How does a small protein grip a surface where oily side chains sit right beside charged ones? It has to cover the nonpolar groups without stranding a charge away from water. That is the problem at this site on a bacterial antibiotic biosynthesis monooxygenase, approached here by a helical minibinder of 70 residues. All structures and changes in binding are computed from a model of the interface, not measured.

The target sequence is MVIQYVRYKIEKEDAEKFIAAHRKASEELDNSEVCLGHELTQCEEDPERFILRIEWSSVEDHMNGFRKSVQFRKVFEQIGFFLDAVEEMNHYHLTDIASRRAKGNDIPLSGV

The starting binder is SIAAITKEERDRVSPAIVRVLLRAIDAGIPLDDPSLEEALLRELRGESEVVREGGVELFRLMRREALQMP

Backbone model:
């Protein structure tokens, strides 16, 4: 599993169009078995900044599987216009430094 | 350069770039194929020289990101 982070700077007047385009691209990502998850987030400190986070089963599955699919063409059709707003786009692997609190087990958020 | 064109001019150029790249994808042409810059310049033949030069620079940026996308 690898995580792709795409960092965007989107002018305020384009934000609604950008989010709508990503909503349509999200439907195509959901149709791909090699996309394990995705989310679009907006920066609290600077609303013009967004991060798209995509989990791929591997770099190879992204580059050799998804890239050759009709889903990729449809994603590019929806969001390709915003490629000039990309500030960073890279793949990352998890280190062994990770933690997530289990939400459904009623575990208190306090560190005690 | 990209800095020499206005947002309005950039908003006209970006759709032309996407059309060139989409047509290349549909035709199975590599996105780094040198003929794609010529195709862009045909799309922009009604624009000023400043816009055409900035458009080629913007195309190279967007193409680089598109190549990393897949």
């Amino acid at each position: 599993m690898v995580i792709q982070y795409v960092r965007y700077k989107i002018e305020k007047e384009d934000a609604e169009k950008f989010i709508a385009a990503h909503r349509k691209a999200s439907e195509e990502l959901d149709n791909s078995e090699v996309c394990l998850g995705h989310e679009l987030t907006q920066c609290e400190e600077d609303p013009e900044r967004f991060i798209l986070r995509i989990e791929w089963s591997s770099v190879e599955d992204h580059m050799n599987g998804f890239r050759k699919s009709v889903q990729f063409r449809k994603v590019f059709e929806q969001i390709g216009f915003f490629l000039d707003a990309v500030e960073e786009m890279n793949h990352y692997h998890l280190t062994d430094i990770a933690s997530r609190r289990a939400k459904g087990n009623d575990i208190p958020l306090s560190g005690v | 350069s990209i800095a020499a064109i206005t947002k309005e001019e950039r908003d006209r150029v970006s759709p032309a770039i996407v059309r060139v790249l989409l047509r290349a994808i549909d035709a199975g042409i590599p996105l780094d194929d040198p003929s794609l810059e010529e195709a862009l310049l045909r799309e922009l033949r009604g624009e000023s020289e400043v816009v055409r030069e900035g458009g080629v620079e913007l195309f190279r940026l967007m193409r680089r990101e598109a190549l990393q996308m897949p």

Each variant is built on the current lead, the best design so far, and compared with it. At first, that is the starting binder.

Val18, in the binder's first helix, rests against the target's Phe81. What does V18N do? The mutation is predicted to be harmful and is dropped. The complex cannot be modelled reliably, but a polar amide is probably a poor substitute for a hydrocarbon beside an aromatic ring.

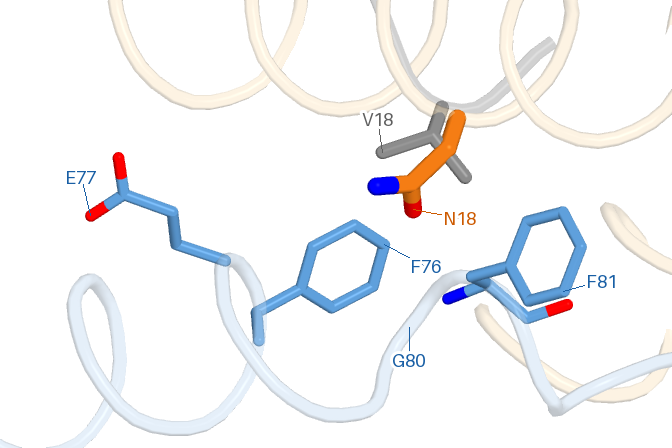
V18N is shown with target Phe76, Glu77, Gly80 and Phe81, the old side chain in gray, the new in orange and the target's residues in blue. Here and below, any dashes link polar atoms that lie close in one sampled model; the text goes by what most predictions agree on, which may be fewer bonds.

Binder Asp26 forms a salt bridge with target Arg73. What happens when D26R reverses its charge? The reversal is predicted to be harmless, and the current lead stays. Arg26 pairs with the target's Glu77 instead, which suggests that either charge can find a partner here.

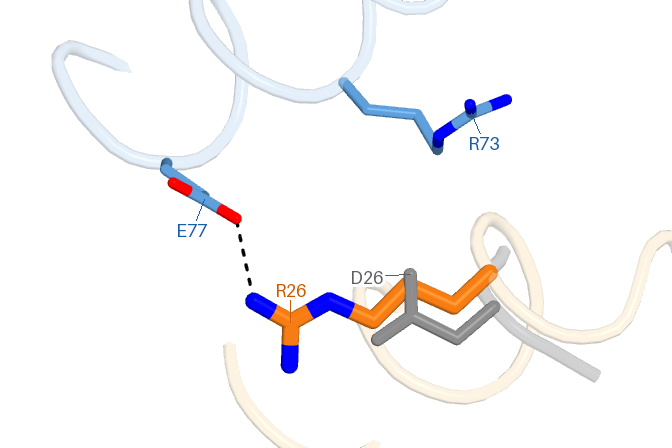
D26R is shown with target Arg73 and Glu77.

Met62, in the binder's third helix, lies against target Leu83 and Asp84. How does M62W fare? This variant is a poorer predicted binder and is set aside. Its contacts are uncertain, though the broad, rigid indole may not fit where a flexible methionine does.

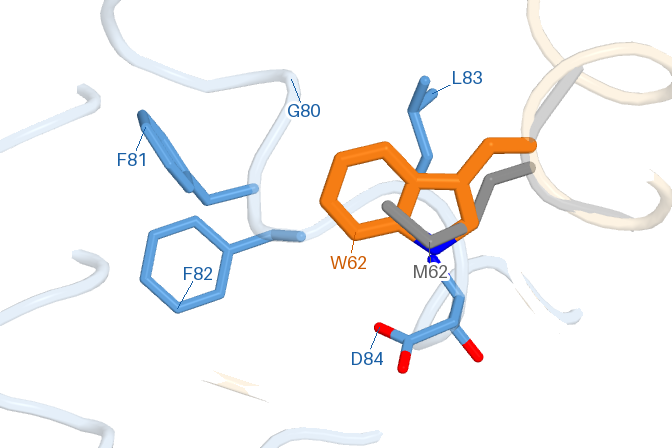
M62W appears beside the target stretch from Gly80 to Asp84.

Binder Leu61 only grazes target Asp84. What comes of L61M? The mutation is predicted to be neutral and is not kept. Methionine makes fuller contact with Asp84, while binder Lys7 and Ala66 lose contacts elsewhere. A nonpolar chain probably gains little from touching an acidic residue.

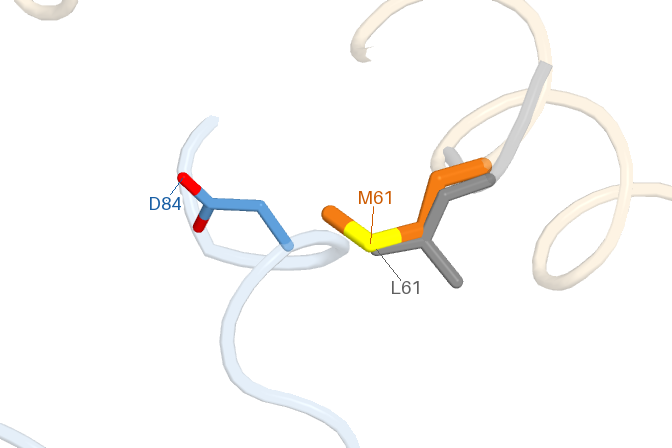
L61M is shown next to target Asp84.

Leu22, in the binder's first helix, contacts target Phe76 and Glu77. What is the effect of L22P? The variant is a far poorer predicted binder, so leucine stays. No dependable structure emerges. Proline lacks the backbone NH needed within a helix, so it probably distorts this one while also removing leucine's nonpolar contact.

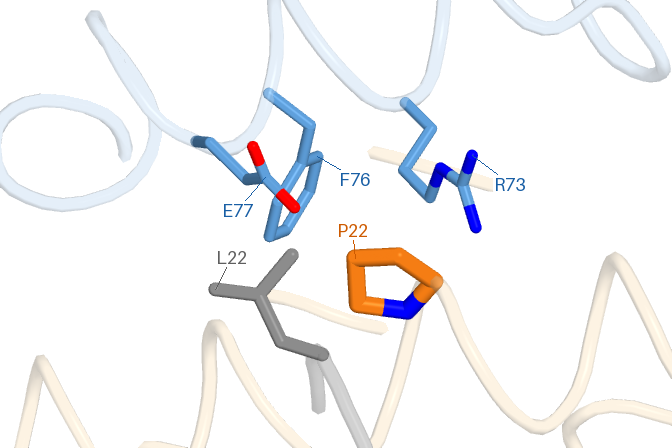
L22P is shown with target Arg73, Phe76 and Glu77.

Binder Leu58 sits against target Asp84. Does L58Y change the prediction? It is predicted to be harmless, with no gain to carry forward. Tyrosine keeps the contact and adds a hydrogen bond to Asp84, but binder Met62 loses touch with that residue and binder Lys7 gives up salt bridges. These changes may cancel.

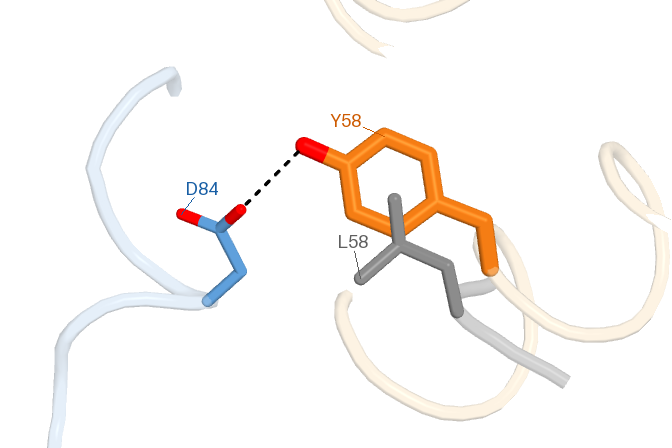
L58Y appears beside target Asp84.

Binder Ser14 touches target Phe81. What follows from S14D? Predicted binding is about the same, and the current lead stands. Aspartate only brushes the ring, and binder Lys7 loses salt bridges to target Glu11 and Asp14. Those contacts apparently contribute little in this design.

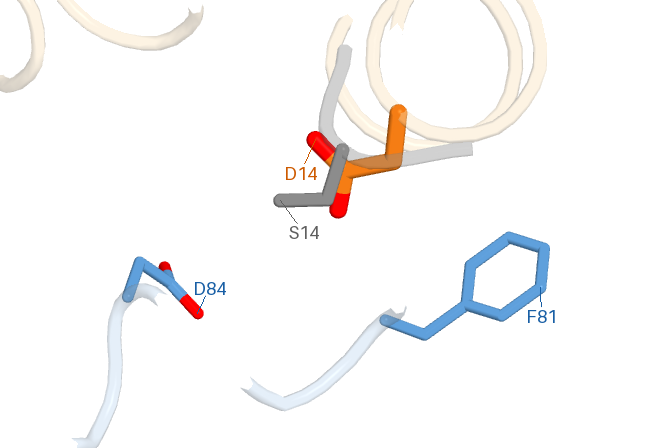
S14D is shown with target Phe81 and Asp84.

What if V18R puts arginine in place of the binder valine that meets target Phe81? The mutation is predicted to be very harmful and is discarded. The binder's placement is uncertain, but a long, charged side chain would plausibly crowd this spot and be costly to pull out of water.

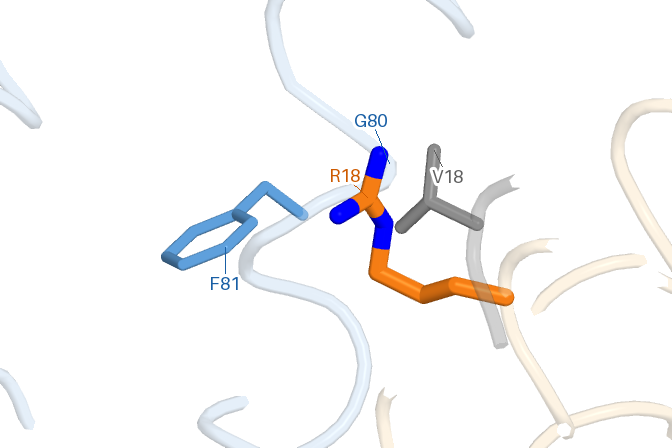
V18R appears with target Gly80 and Phe81.

How does M62Q fare, swapping the binder methionine against target Leu83 and Asp84 for a side chain of similar length? The result is a poorer predicted binder, so methionine remains. There is no trustworthy structure to inspect. Taken with the tryptophan result, this suggests that the position needs a side chain both slender and nonpolar.

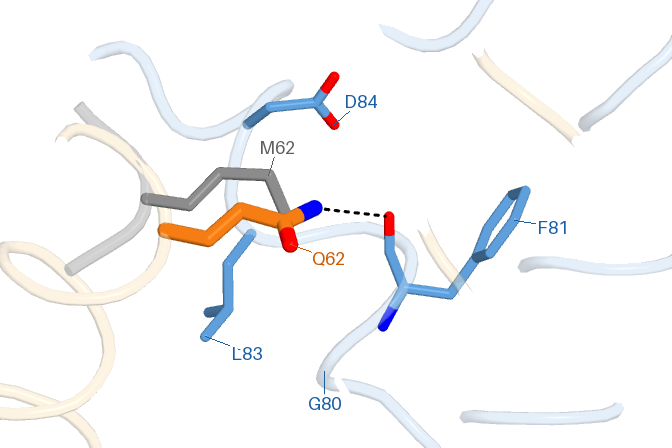
M62Q is shown with target Gly80, Phe81, Leu83 and Asp84.

Glu65, in the binder's third helix, lies against target Leu83 and Val86. What does E65N do? This variant is a far better predicted binder and becomes the current lead. Asparagine keeps both contacts and forms a hydrogen bond to the backbone of Leu83, while binder Val18 and Leu22 touch more of the target. Removing a negative charge from beside nonpolar residues is a likely benefit, and the hydrogen bond may add to it.

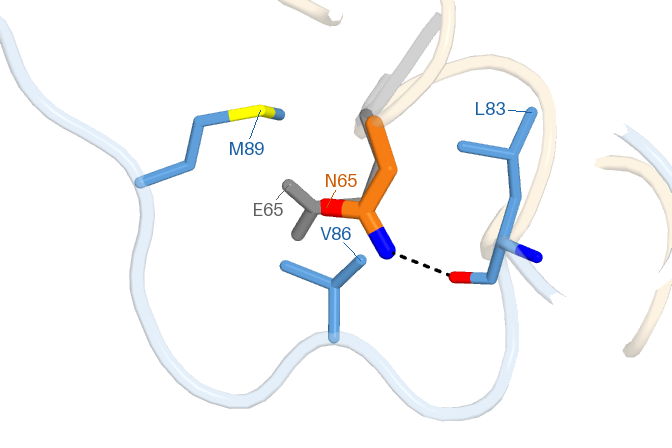
E65N is shown with target Leu83, Val86 and Met89.

With Asn65 in place, binder Ser14 makes only glancing contact with target Phe81. What is the effect of S14K? It is predicted to be helpful and joins E65N in the current lead. Lysine lies along target Phe81 and Asp84, donating a hydrogen bond to the backbone of the first and forming a salt bridge with the second. Its reach and positive charge, both absent from the aspartate tried earlier, probably suit this pair.

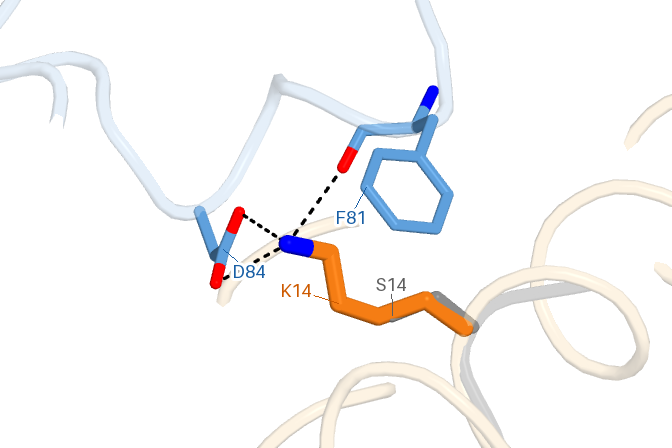
S14K appears with target Phe81 and Asp84.

Pro15, in the binder's first helix, also contacts target Phe81. How does P15N turn out? The variant is a better predicted binder and takes over as the current lead. Asparagine still touches Phe81, binder Val18 gains contact with that ring, and binder Arg10 gains a salt bridge to target Asp84. The contact at position 15 does not itself explain the result, but removing proline may let the helix settle more favorably.

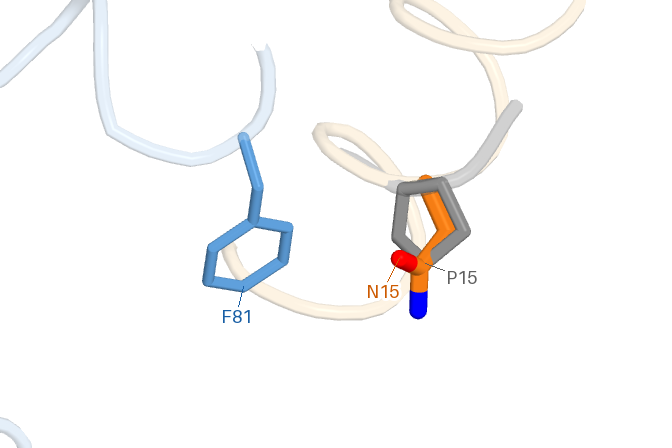
P15N is shown next to target Phe81.

Binder Val18 now sits against target Gly80 and Phe81. What comes of V18Y? The mutation is predicted to be harmful, and valine is retained. Tyrosine touches target Phe76, Glu77 and Gly80 and forms a hydrogen bond to the Glu77 backbone, but it loses Phe81. The ring may be too large for valine's niche, and its new contacts do not appear to compensate.

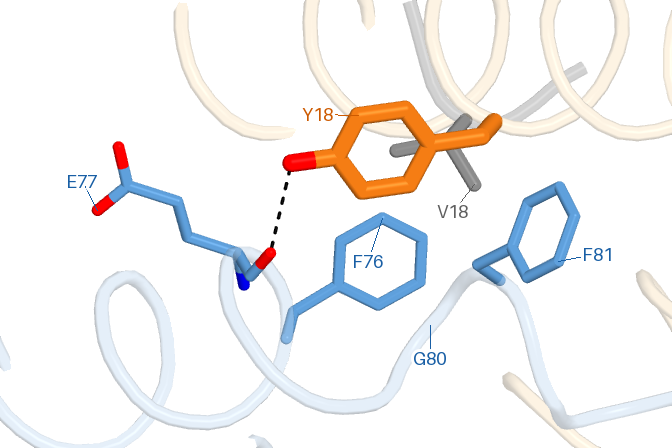
V18Y is shown with target Phe76, Glu77, Gly80 and Phe81.

Binder Asn65 has a hydrogen bond to the target's Leu83 backbone and touches Leu83, Val86 and Met89. What happens with N65W? The swap is predicted to be harmless, and the current lead keeps asparagine. Tryptophan gives up the hydrogen bond but holds the other contacts and extends to target Glu87 and Glu88. Wider coverage may replace the bond, or the main advantage of both residues may be that they lack glutamate's charge.

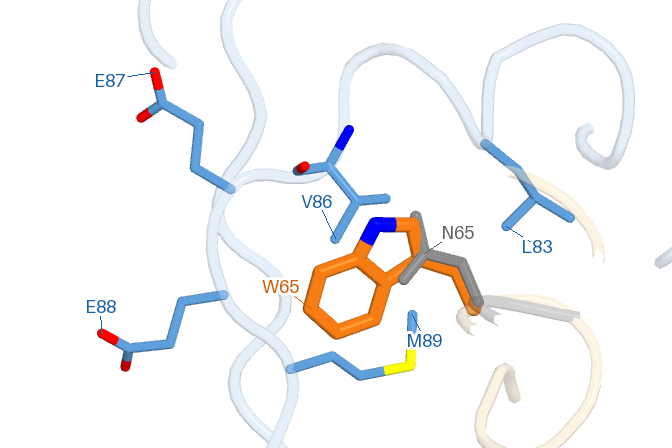
N65W appears with target Leu83, Val86, Glu87, Glu88 and Met89.

Binder Arg10 forms a salt bridge with target Asp84. How does R10T fare? It is predicted to be neutral and is not adopted. Threonine makes no lasting contact with the target. The bridge seems dispensable, perhaps because binder Lys14 already pairs with Asp84.

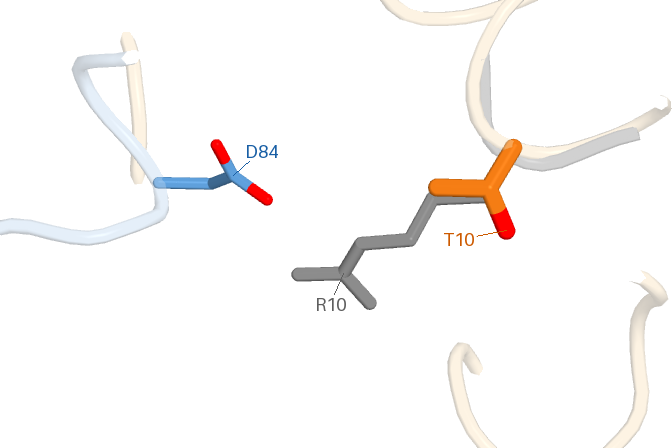
R10T is shown with target Asp84.

Binder Asp11 rests against target Phe81. What does D11L do? The variant is neither a better nor a poorer predicted binder, so aspartate stays. Leucine touches the same ring, but binder Asn15 loses contact with it and binder Lys7 loses its salt bridge to target Asp14. These losses may offset any benefit from a more oily side chain.

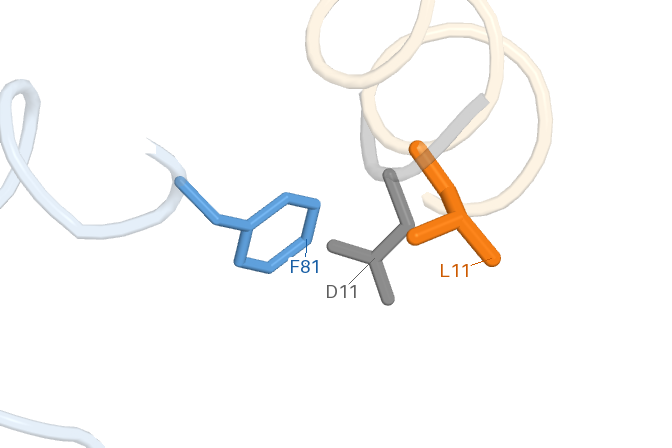
D11L appears beside target Phe81.

The best design overall carries E65N, S14K and P15N. It is a far better predicted binder than the starting design, and its interface is modelled with confidence.

Its sequence is SIAAITKEERDRVKNAIVRVLLRAIDAGIPLDDPSLEEALLRELRGESEVVREGGVELFRLMRRNALQMP

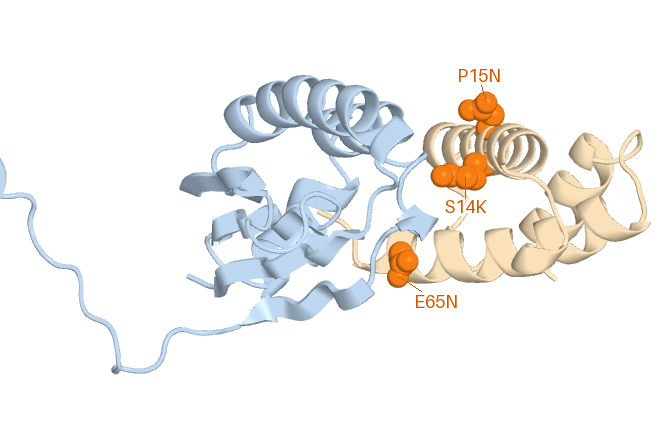
The whole final complex is shown with the target in pale blue, the binder in pale orange and the side chains that differ from the start as orange spheres.

What, then, does this target want from a binder? The predictions favor well-fitted nonpolar side chains over its Phe76, Phe81 and Leu83. On the binder, that means a compact valine at 18, a helix-compatible leucine at 22 and a flexible methionine at 62. Binder Leu21, Ile25 and Met69 also cover the nonpolar surface in the model, though no variant tests them.

Around that core, the predictions favor an uncharged residue at binder position 65, where asparagine and tryptophan do about equally well. They also favor lysine at 14, reaching the target's Phe81 backbone and Asp84, and asparagine over proline at 15. Binder positions 10, 11, 26, 58 and 61 tolerate the mutations tried without gaining from them, so an extra contact alone does not ensure better predicted binding. The choices to avoid are polar, charged or bulky residues at 18, polar or bulky ones at 62, proline at 22 and glutamate at 65.